# Binding a strand surface on an Allomuricauda PrcB-like protein

This site on the protease stability complex PrcB-like protein from Allomuricauda poses a problem of mixed chemistry. Its strands present nonpolar side chains and backbone hydrogen-bonding groups among arginines and aspartates, so a binder must cover the greasy surface while accommodating charges of both signs. The binder here is a nanobody (VHH). All structures and outcomes below are computed predictions, untested by experiment.

Target sequence: MRVLIFIAYFIVSLTQTSCKSQKQGIVEEESQNDPRITLVDSDDYSGFYEAETMVIRDMKSLSKFYSQVNKTRKPGLPVPTIDFTKHTVLAICAGEQKPNSKMVLFYGKEEGNRLKINMKVKKSNALNEPEITVISYPFYIYTIPFTDKLIDFQYSE

Starting nanobody: QVQLVESGGGLVRPGGSLRLSCAASGSISSINYMGWYRQAPGKQRELVARISSSGRTYYADSVKGRFTISRDNAKNAVYLQMNSLKPEDTAVYYCNAGSEGFRPKDYWGQGTQVTVSS

Predicted structure:
Amino acid sequence: MRVLIFIAYFIVSLTQTSCKSQKQGIVEEESQNDPRITLVDSDDYSGFYEAETMVIRDMKSLSKFYSQVNKTRKPGLPVPTIDFTKHTVLAICAGEQKPNSKMVLFYGKEEGNRLKINMKVKKSNALNEPEITVISYPFYIYTIPFTDKLIDFQYSE
Amino acid sequence: QVQLVESGGGLVRPGGSLRLSCAASGSISSINYMGWYRQAPGKQRELVARISSSGRTYYADSVKGRFTISRDNAKNAVYLQMNSLKPEDTAVYYCNAGSEGFRPKDYWGQGTQVTVSS
């Protein structure tokens, strides 16, 4: 298969492109690596205090999620337009987090009609910074390719 | 807790039809799908059809075009219309309901026998 060749080719291309890559800031190892998983939206305040996950499979349900996120916002965050014939949405409220926390998702075991999605919260290099404790309650909206499989989330270490 | 009550199984000739019903009761607000699995003797339980709360459907390849899942939101019930039945459809059919995500819920009925034979 040519997938490995494409991955290696993209790495070399990134090292050769200067201005755009530098402007965007390259955050490689701590960001989302699987090309099938796309972060579409996130914010530091979800309005949910507990860690929660939702699998969203239509625009009505996505709009309902954002109505909760937007309860106390003026103006509210815009609801992304998602083609649910091609995508399934994963909505993750991570609960109480320190600043500089990042969510990383990766595919886990697929058994029968169920698919595991592993979640990991990584800290950036904030360990050496003064502790100004601005607690956040972030949410993350990801897309994955459309699937009819039931999705189970699991935190990993 | 959620209780699932199945009905509609029985004996039918090849080419015949049956309609399975499953009604959910109890703490049903936590359910975002309902569906049917089947298990033939000596085989693993397999998904037959599923319908979400929004009406999205899934069918196993072996039943596409012959089986139709539908739901009645007012009764919290799901139905499986089984047409053009084959001997290979002989199995115990289980209603299944639950949720996905973190700490998913998964509820099962006791099953109803479907037998397709001459």

Numbering runs sequentially along each chain and follows no antibody scheme. Each variant is compared with the parent sequence, meaning the best design so far.

## The CDR3 strand contact and its neighbors

The first variant combines Y58K, E100W and F102W, and is predicted to destabilize the complex. In the parent sequence, binder Y58 rests against target D148, binder E100 forms a salt bridge with target R57, and binder F102 lies on target T53 and Y155. The variant cannot be placed reliably. Lost charge pairing and added bulk are both plausible causes, but neither is isolated.

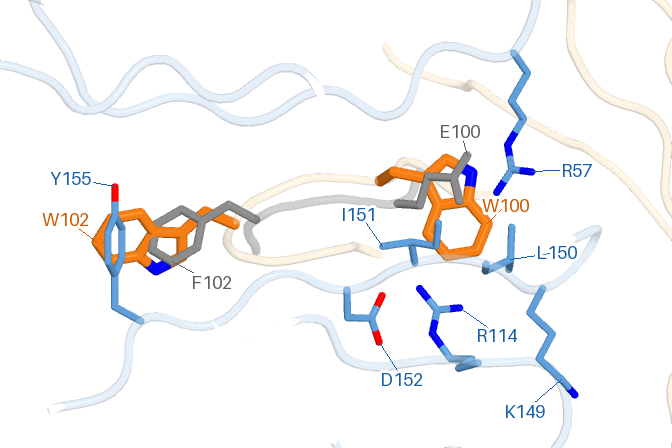
E100W and F102W are overlaid on the parent pose near target R57, L150 and Y155, with old side chains gray, new ones orange and target residues blue. Only one of the repeated predictions is pictured each time, with dashes for its possible hydrogen bonds; only those that persist from model to model count as bonds in the text.

The calculation disfavors Y33P, R56P and G101L together. Beforehand, binder Y33 hydrogen-bonds to target R114, binder R56 leans on target R57, and binder G101 pairs its backbone with those of target I151 and F153. No dependable pose emerges afterward. Proline restricts the backbone and leucine needs more room than glycine, so any of these changes could disturb the loops.

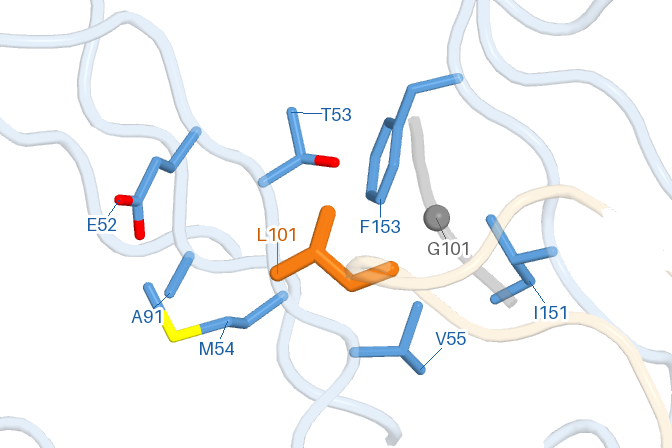
G101L is superimposed on the parent pose beside target T53, I151 and F153.

## CDR1 and CDR2 beside the target's arginines

Y33R alone is predicted to destabilize the complex. The tyrosine covers target L150 as well as bonding to target R114, whereas the arginine variant has no well-defined placement. A reasonable inference is that the change gives up useful ring packing and brings a positive charge too near another.

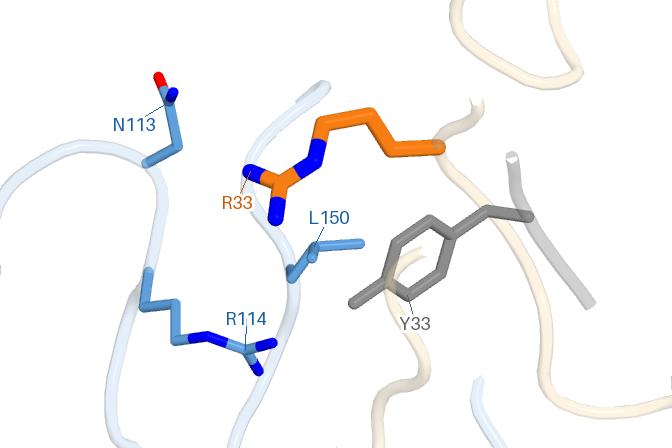
Y33R is shown with target N113, R114 and L150.

R56S is favored by the calculation and enters the parent sequence. Where the binder's arginine lies against target R57, serine instead hydrogen-bonds to target D58. Elsewhere, binder Y58 gains a hydrogen bond to target D148, and binder F102 gains contact with target A51 and E52. Replacing a like-charge neighbor with a small hydrogen-bond donor probably suits this loop, where a base and an acid sit side by side.

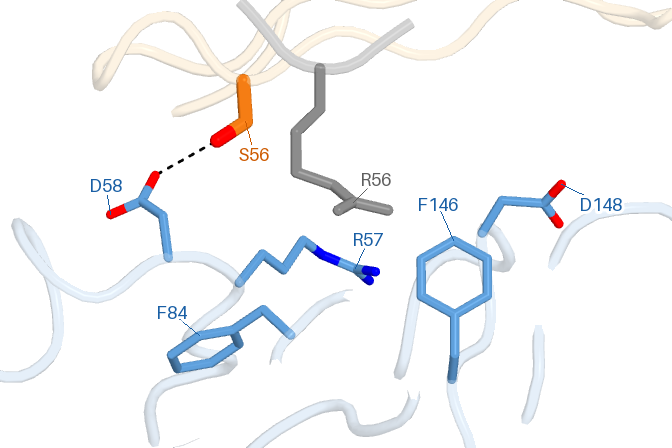
R56S appears with target R57, D58, F146 and D148.

## The strand face and its polar border

Combining S54Y, E100D and F102L is predicted to destabilize the complex greatly. In the parent sequence, binder S54 bonds to target D58, while binder F102 fills a patch that includes target T53, M119, F153 and Y155. Binder E100 lies across target V55 and L150 while reaching R57 and the I151 backbone. Aspartate keeps the charge but may be too short for that arrangement. With no reliable pose, its effect cannot be separated from the others.

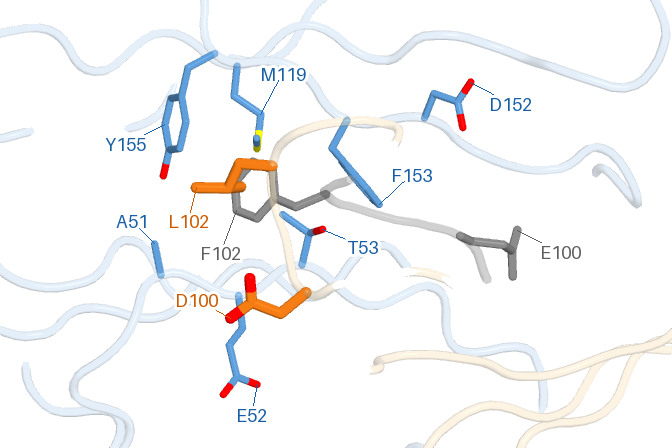
F102L and E100D are shown with target T53, M119, D152, F153 and Y155.

Y33R, now made in the parent sequence carrying S56, is strongly disfavored. The tyrosine's contacts with target R114 and L150 again give way to an uncertain placement. Arginine thus fares poorly here with either residue at binder position 56, consistent with a local mismatch.

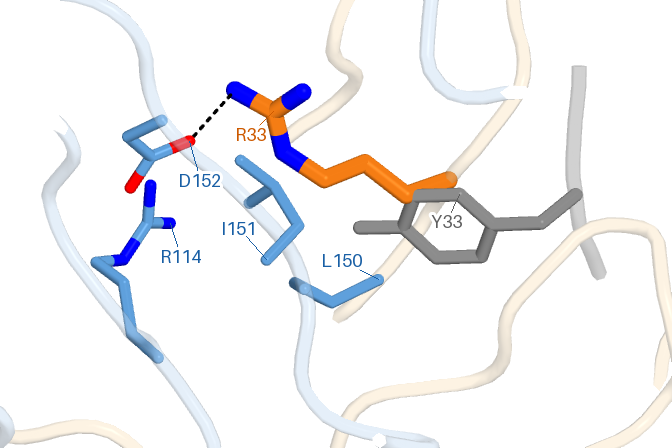
Y33R is drawn beside target R114, L150, I151 and D152.

A large destabilization is predicted for G101I alone. Glycine makes backbone hydrogen bonds with target I151 and F153, and the isoleucine variant finds no convincing position on the target. Lacking a side chain, glycine can approach a strand closely and adopt backbone angles that are difficult for other residues. Either property could explain its value here.

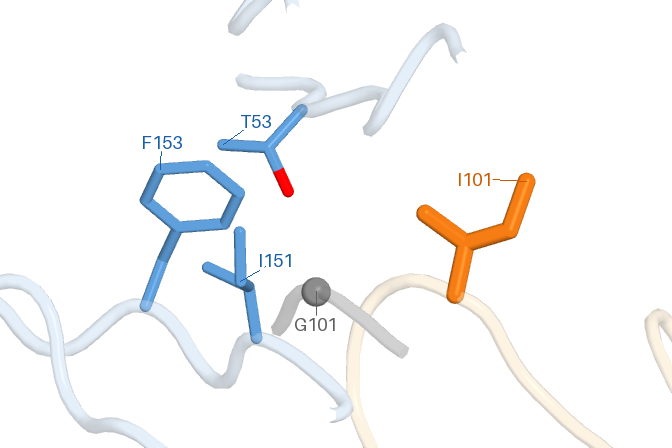
G101I is laid onto the parent pose with target T53, I151 and F153.

The variant carrying E100I, G101Q and P104D is heavily disfavored by the calculation. It replaces the binder's partner for target R57, the strand-pairing glycine, and the proline resting on target D152. Its own contacts are unresolved. An aspartate beside target D152 could be repelled, although the glycine replacement might be enough to account for the result.

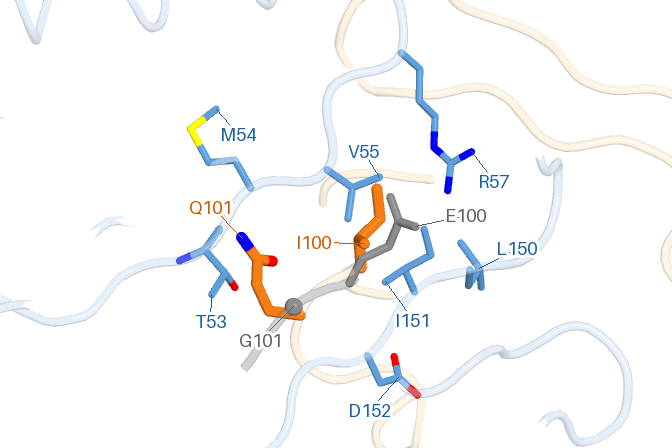
E100I and G101Q are overlaid on the parent pose near target V55, R57, L150 and I151.

In CDR2, R50N, S56N and Y58F together are predicted to destabilize the complex severely. Binder R50 normally covers target L150 and bonds to the backbone of target D148, while binder S56 and Y58 bond to target D58 and D148, respectively. No trustworthy pose remains. Asparagine lacks arginine's reach and phenylalanine lacks tyrosine's hydroxyl, so the hold on this acidic border may suffer in several places.

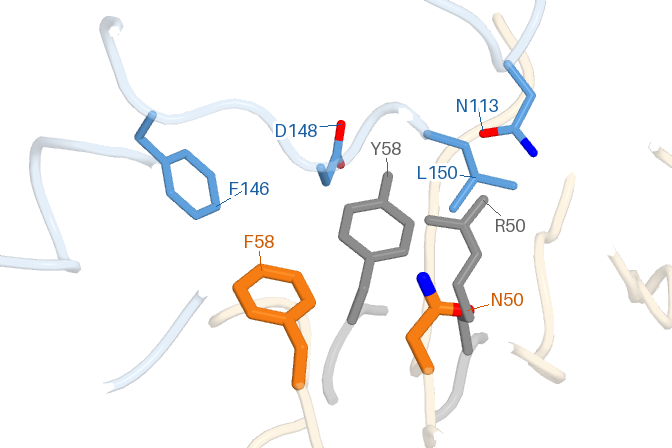
R50N and Y58F appear with target N113, F146, D148 and L150.

The calculation strongly disfavors Y33F, G101M and P104Q in combination. The original residues engage target R114 and L150, the backbone of target I151 and F153, and target D152, respectively; their replacements cannot be located with confidence. Because the glycine changes too, this says little about whether binder Y33 needs its hydroxyl.

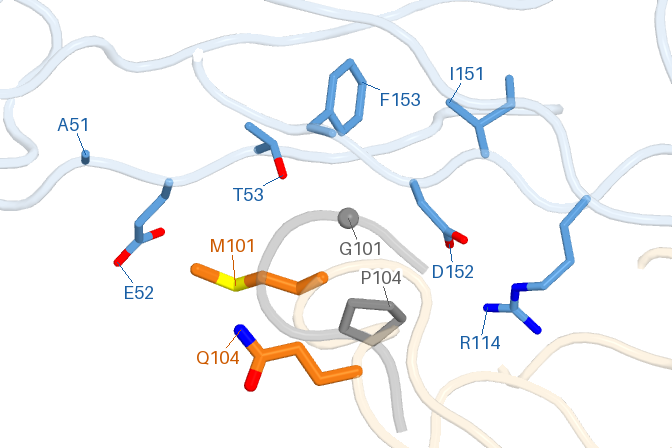
G101M and P104Q are superimposed on the parent pose beside target R114, I151, D152 and F153.

## Around target R114, L150 and D152

G98A is predicted to stabilize the complex and is carried forward with R56S. This CDR3 glycine has no persistent target contact, whereas alanine just grazes target R114 and L150. The hydrogen bond from binder Y33 to target R114 disappears, so it seems dispensable. Such light contact hardly explains the gain; the methyl group may fill a small gap or steady the loop.

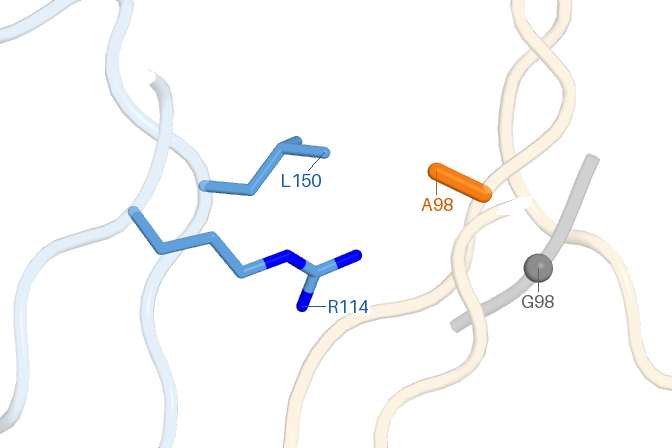
G98A is shown next to target R114 and L150.

P104Y is disfavored, and the parent sequence keeps its proline. Tyrosine retains contact with target D152 and also reaches target R114, but binder G101 loses its backbone hydrogen bond to target F153. Proline may hold CDR3 in a shape suited to strand pairing, which the extra side-chain contact apparently cannot make up for.

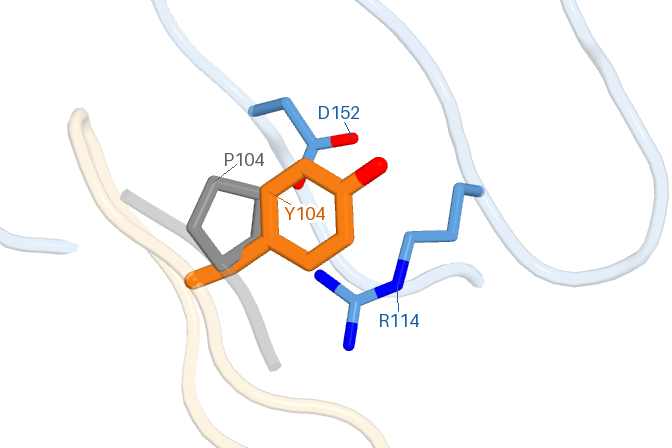
P104Y is drawn with target R114 and D152.

For R50K, the prediction is a large destabilization. Lysine keeps the hydrogen bond to the backbone of target D148 and avoids the arginine's close approach to the like-charged target R57. However, it no longer covers target L150, and binder Y37 in the framework loses contact with target N113. Arginine's length and flat guanidinium group therefore seem to provide packing that a positive charge alone does not.

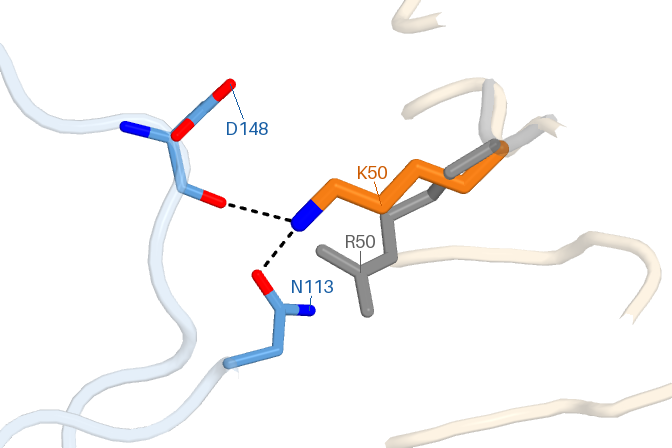
R50K is shown near target N113 and D148, with the old binder laid onto the new pose.

## The nonpolar patch and the flanking loops

F102M leaves predicted stability about the same, so the parent sequence retains phenylalanine. Methionine preserves contact with target A51, E52, T53, M119 and Y155 but not F153, while binder E100 gains packing against target I151. A flexible nonpolar chain can apparently substitute for the aromatic ring on this patch.

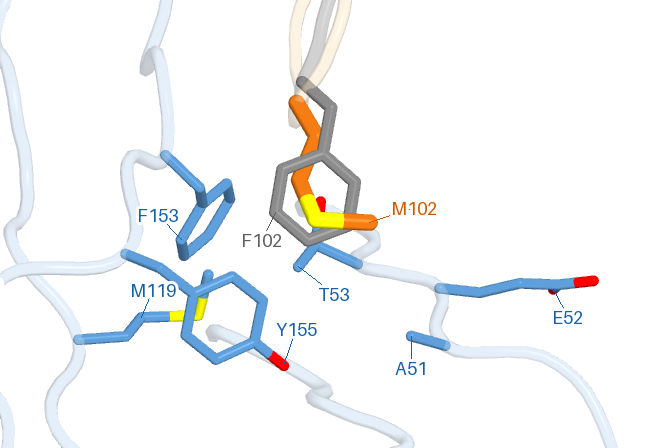
F102M appears among target A51, E52, T53, M119, F153 and Y155.

Together, Y58K, G101N and P104E are strongly disfavored by the calculation. In the parent sequence, binder Y58 lies against target F146 and D148, binder G101 pairs with the target strand, and binder P104 meets target D152. The variant's binding geometry is uncertain. Its outcome agrees with the other replacements of G101, though losing the tyrosine ring or placing glutamate near an aspartate could contribute.

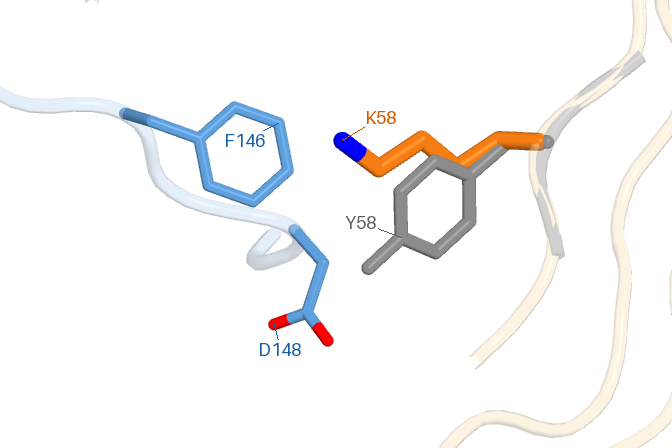
Y58K is overlaid on the parent pose beside target F146 and D148.

The combination of N32E, F102M and R103S is predicted to stabilize the complex, and all three changes are kept. Methionine contacts target T53, M119, F153 and Y155, giving up the phenylalanine's contacts with target A51 and E52. Binder positions 32 and 103 make no lasting target contact before or after, so the contacts do not explain the gain. Since F102M alone is neutral, the other changes probably contribute, separately or in concert with it. Both make the binder more negative, which might help near the target's arginines.

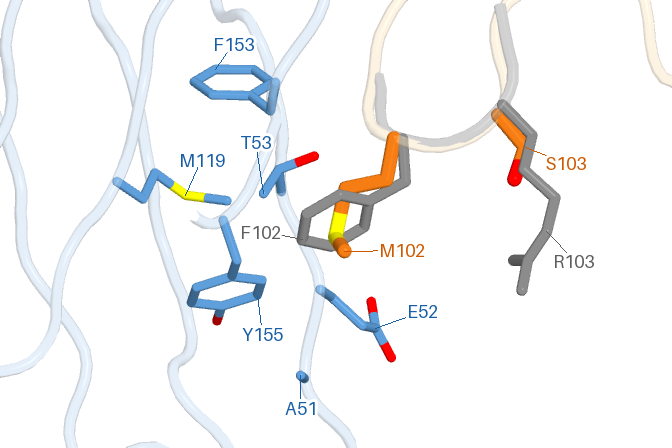
F102M and R103S are shown with target T53, M119, F153 and Y155.

## The whole interface

The best design overall carries N32E, R56S, G98A, F102M and R103S. The calculation favors it by a wide margin over the starting nanobody, with moderate confidence in the predicted interface.

Final nanobody: QVQLVESGGGLVRPGGSLRLSCAASGSISSIEYMGWYRQAPGKQRELVARISSSGSTYYADSVKGRFTISRDNAKNAVYLQMNSLKPEDTAVYYCNAASEGMSPKDYWGQGTQVTVSS

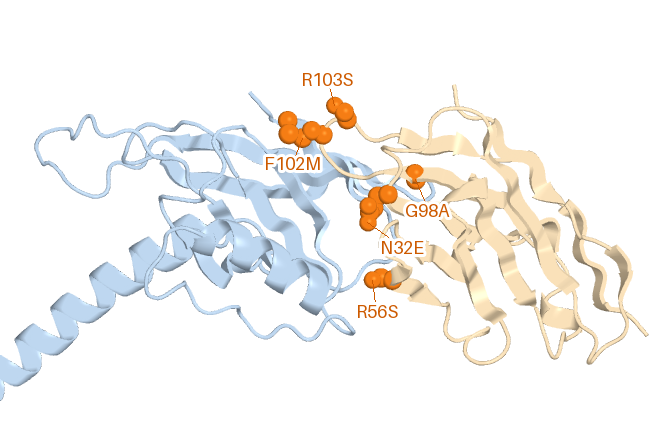
The final complex is shown with the target pale blue, the binder pale orange and the side chains that differ from the start as orange spheres.

The predictions favor a binder whose CDR3 pairs its backbone with target I151 and F153, using glycine at binder position 101 with proline at 104. Alongside, binder E100 spans target V55 and L150 to pair with R57, though it is never changed alone. Phenylalanine or methionine at binder position 102 suits the patch around target M119 and Y155, and alanine is preferred to glycine at binder position 98.

Around this core, the predictions favor binder Y33 and R50 over target L150, and a small hydrogen-bond donor, serine, at binder position 56 facing target D58. Binder Y58 lays its ring against target F146 and D148. The final model also pairs binder D106 with target R114 and sets binder Y37 and W108 against target N113, although no variant changes those binder residues.

The changes to avoid, on these predictions, are added bulk at binder position 101, arginine at 33 or 56 beside the target's own arginines, lysine at 50, and tyrosine at 104. Preserving a charge or adding a contact does not appear to be enough when it costs backbone pairing or packing over target L150.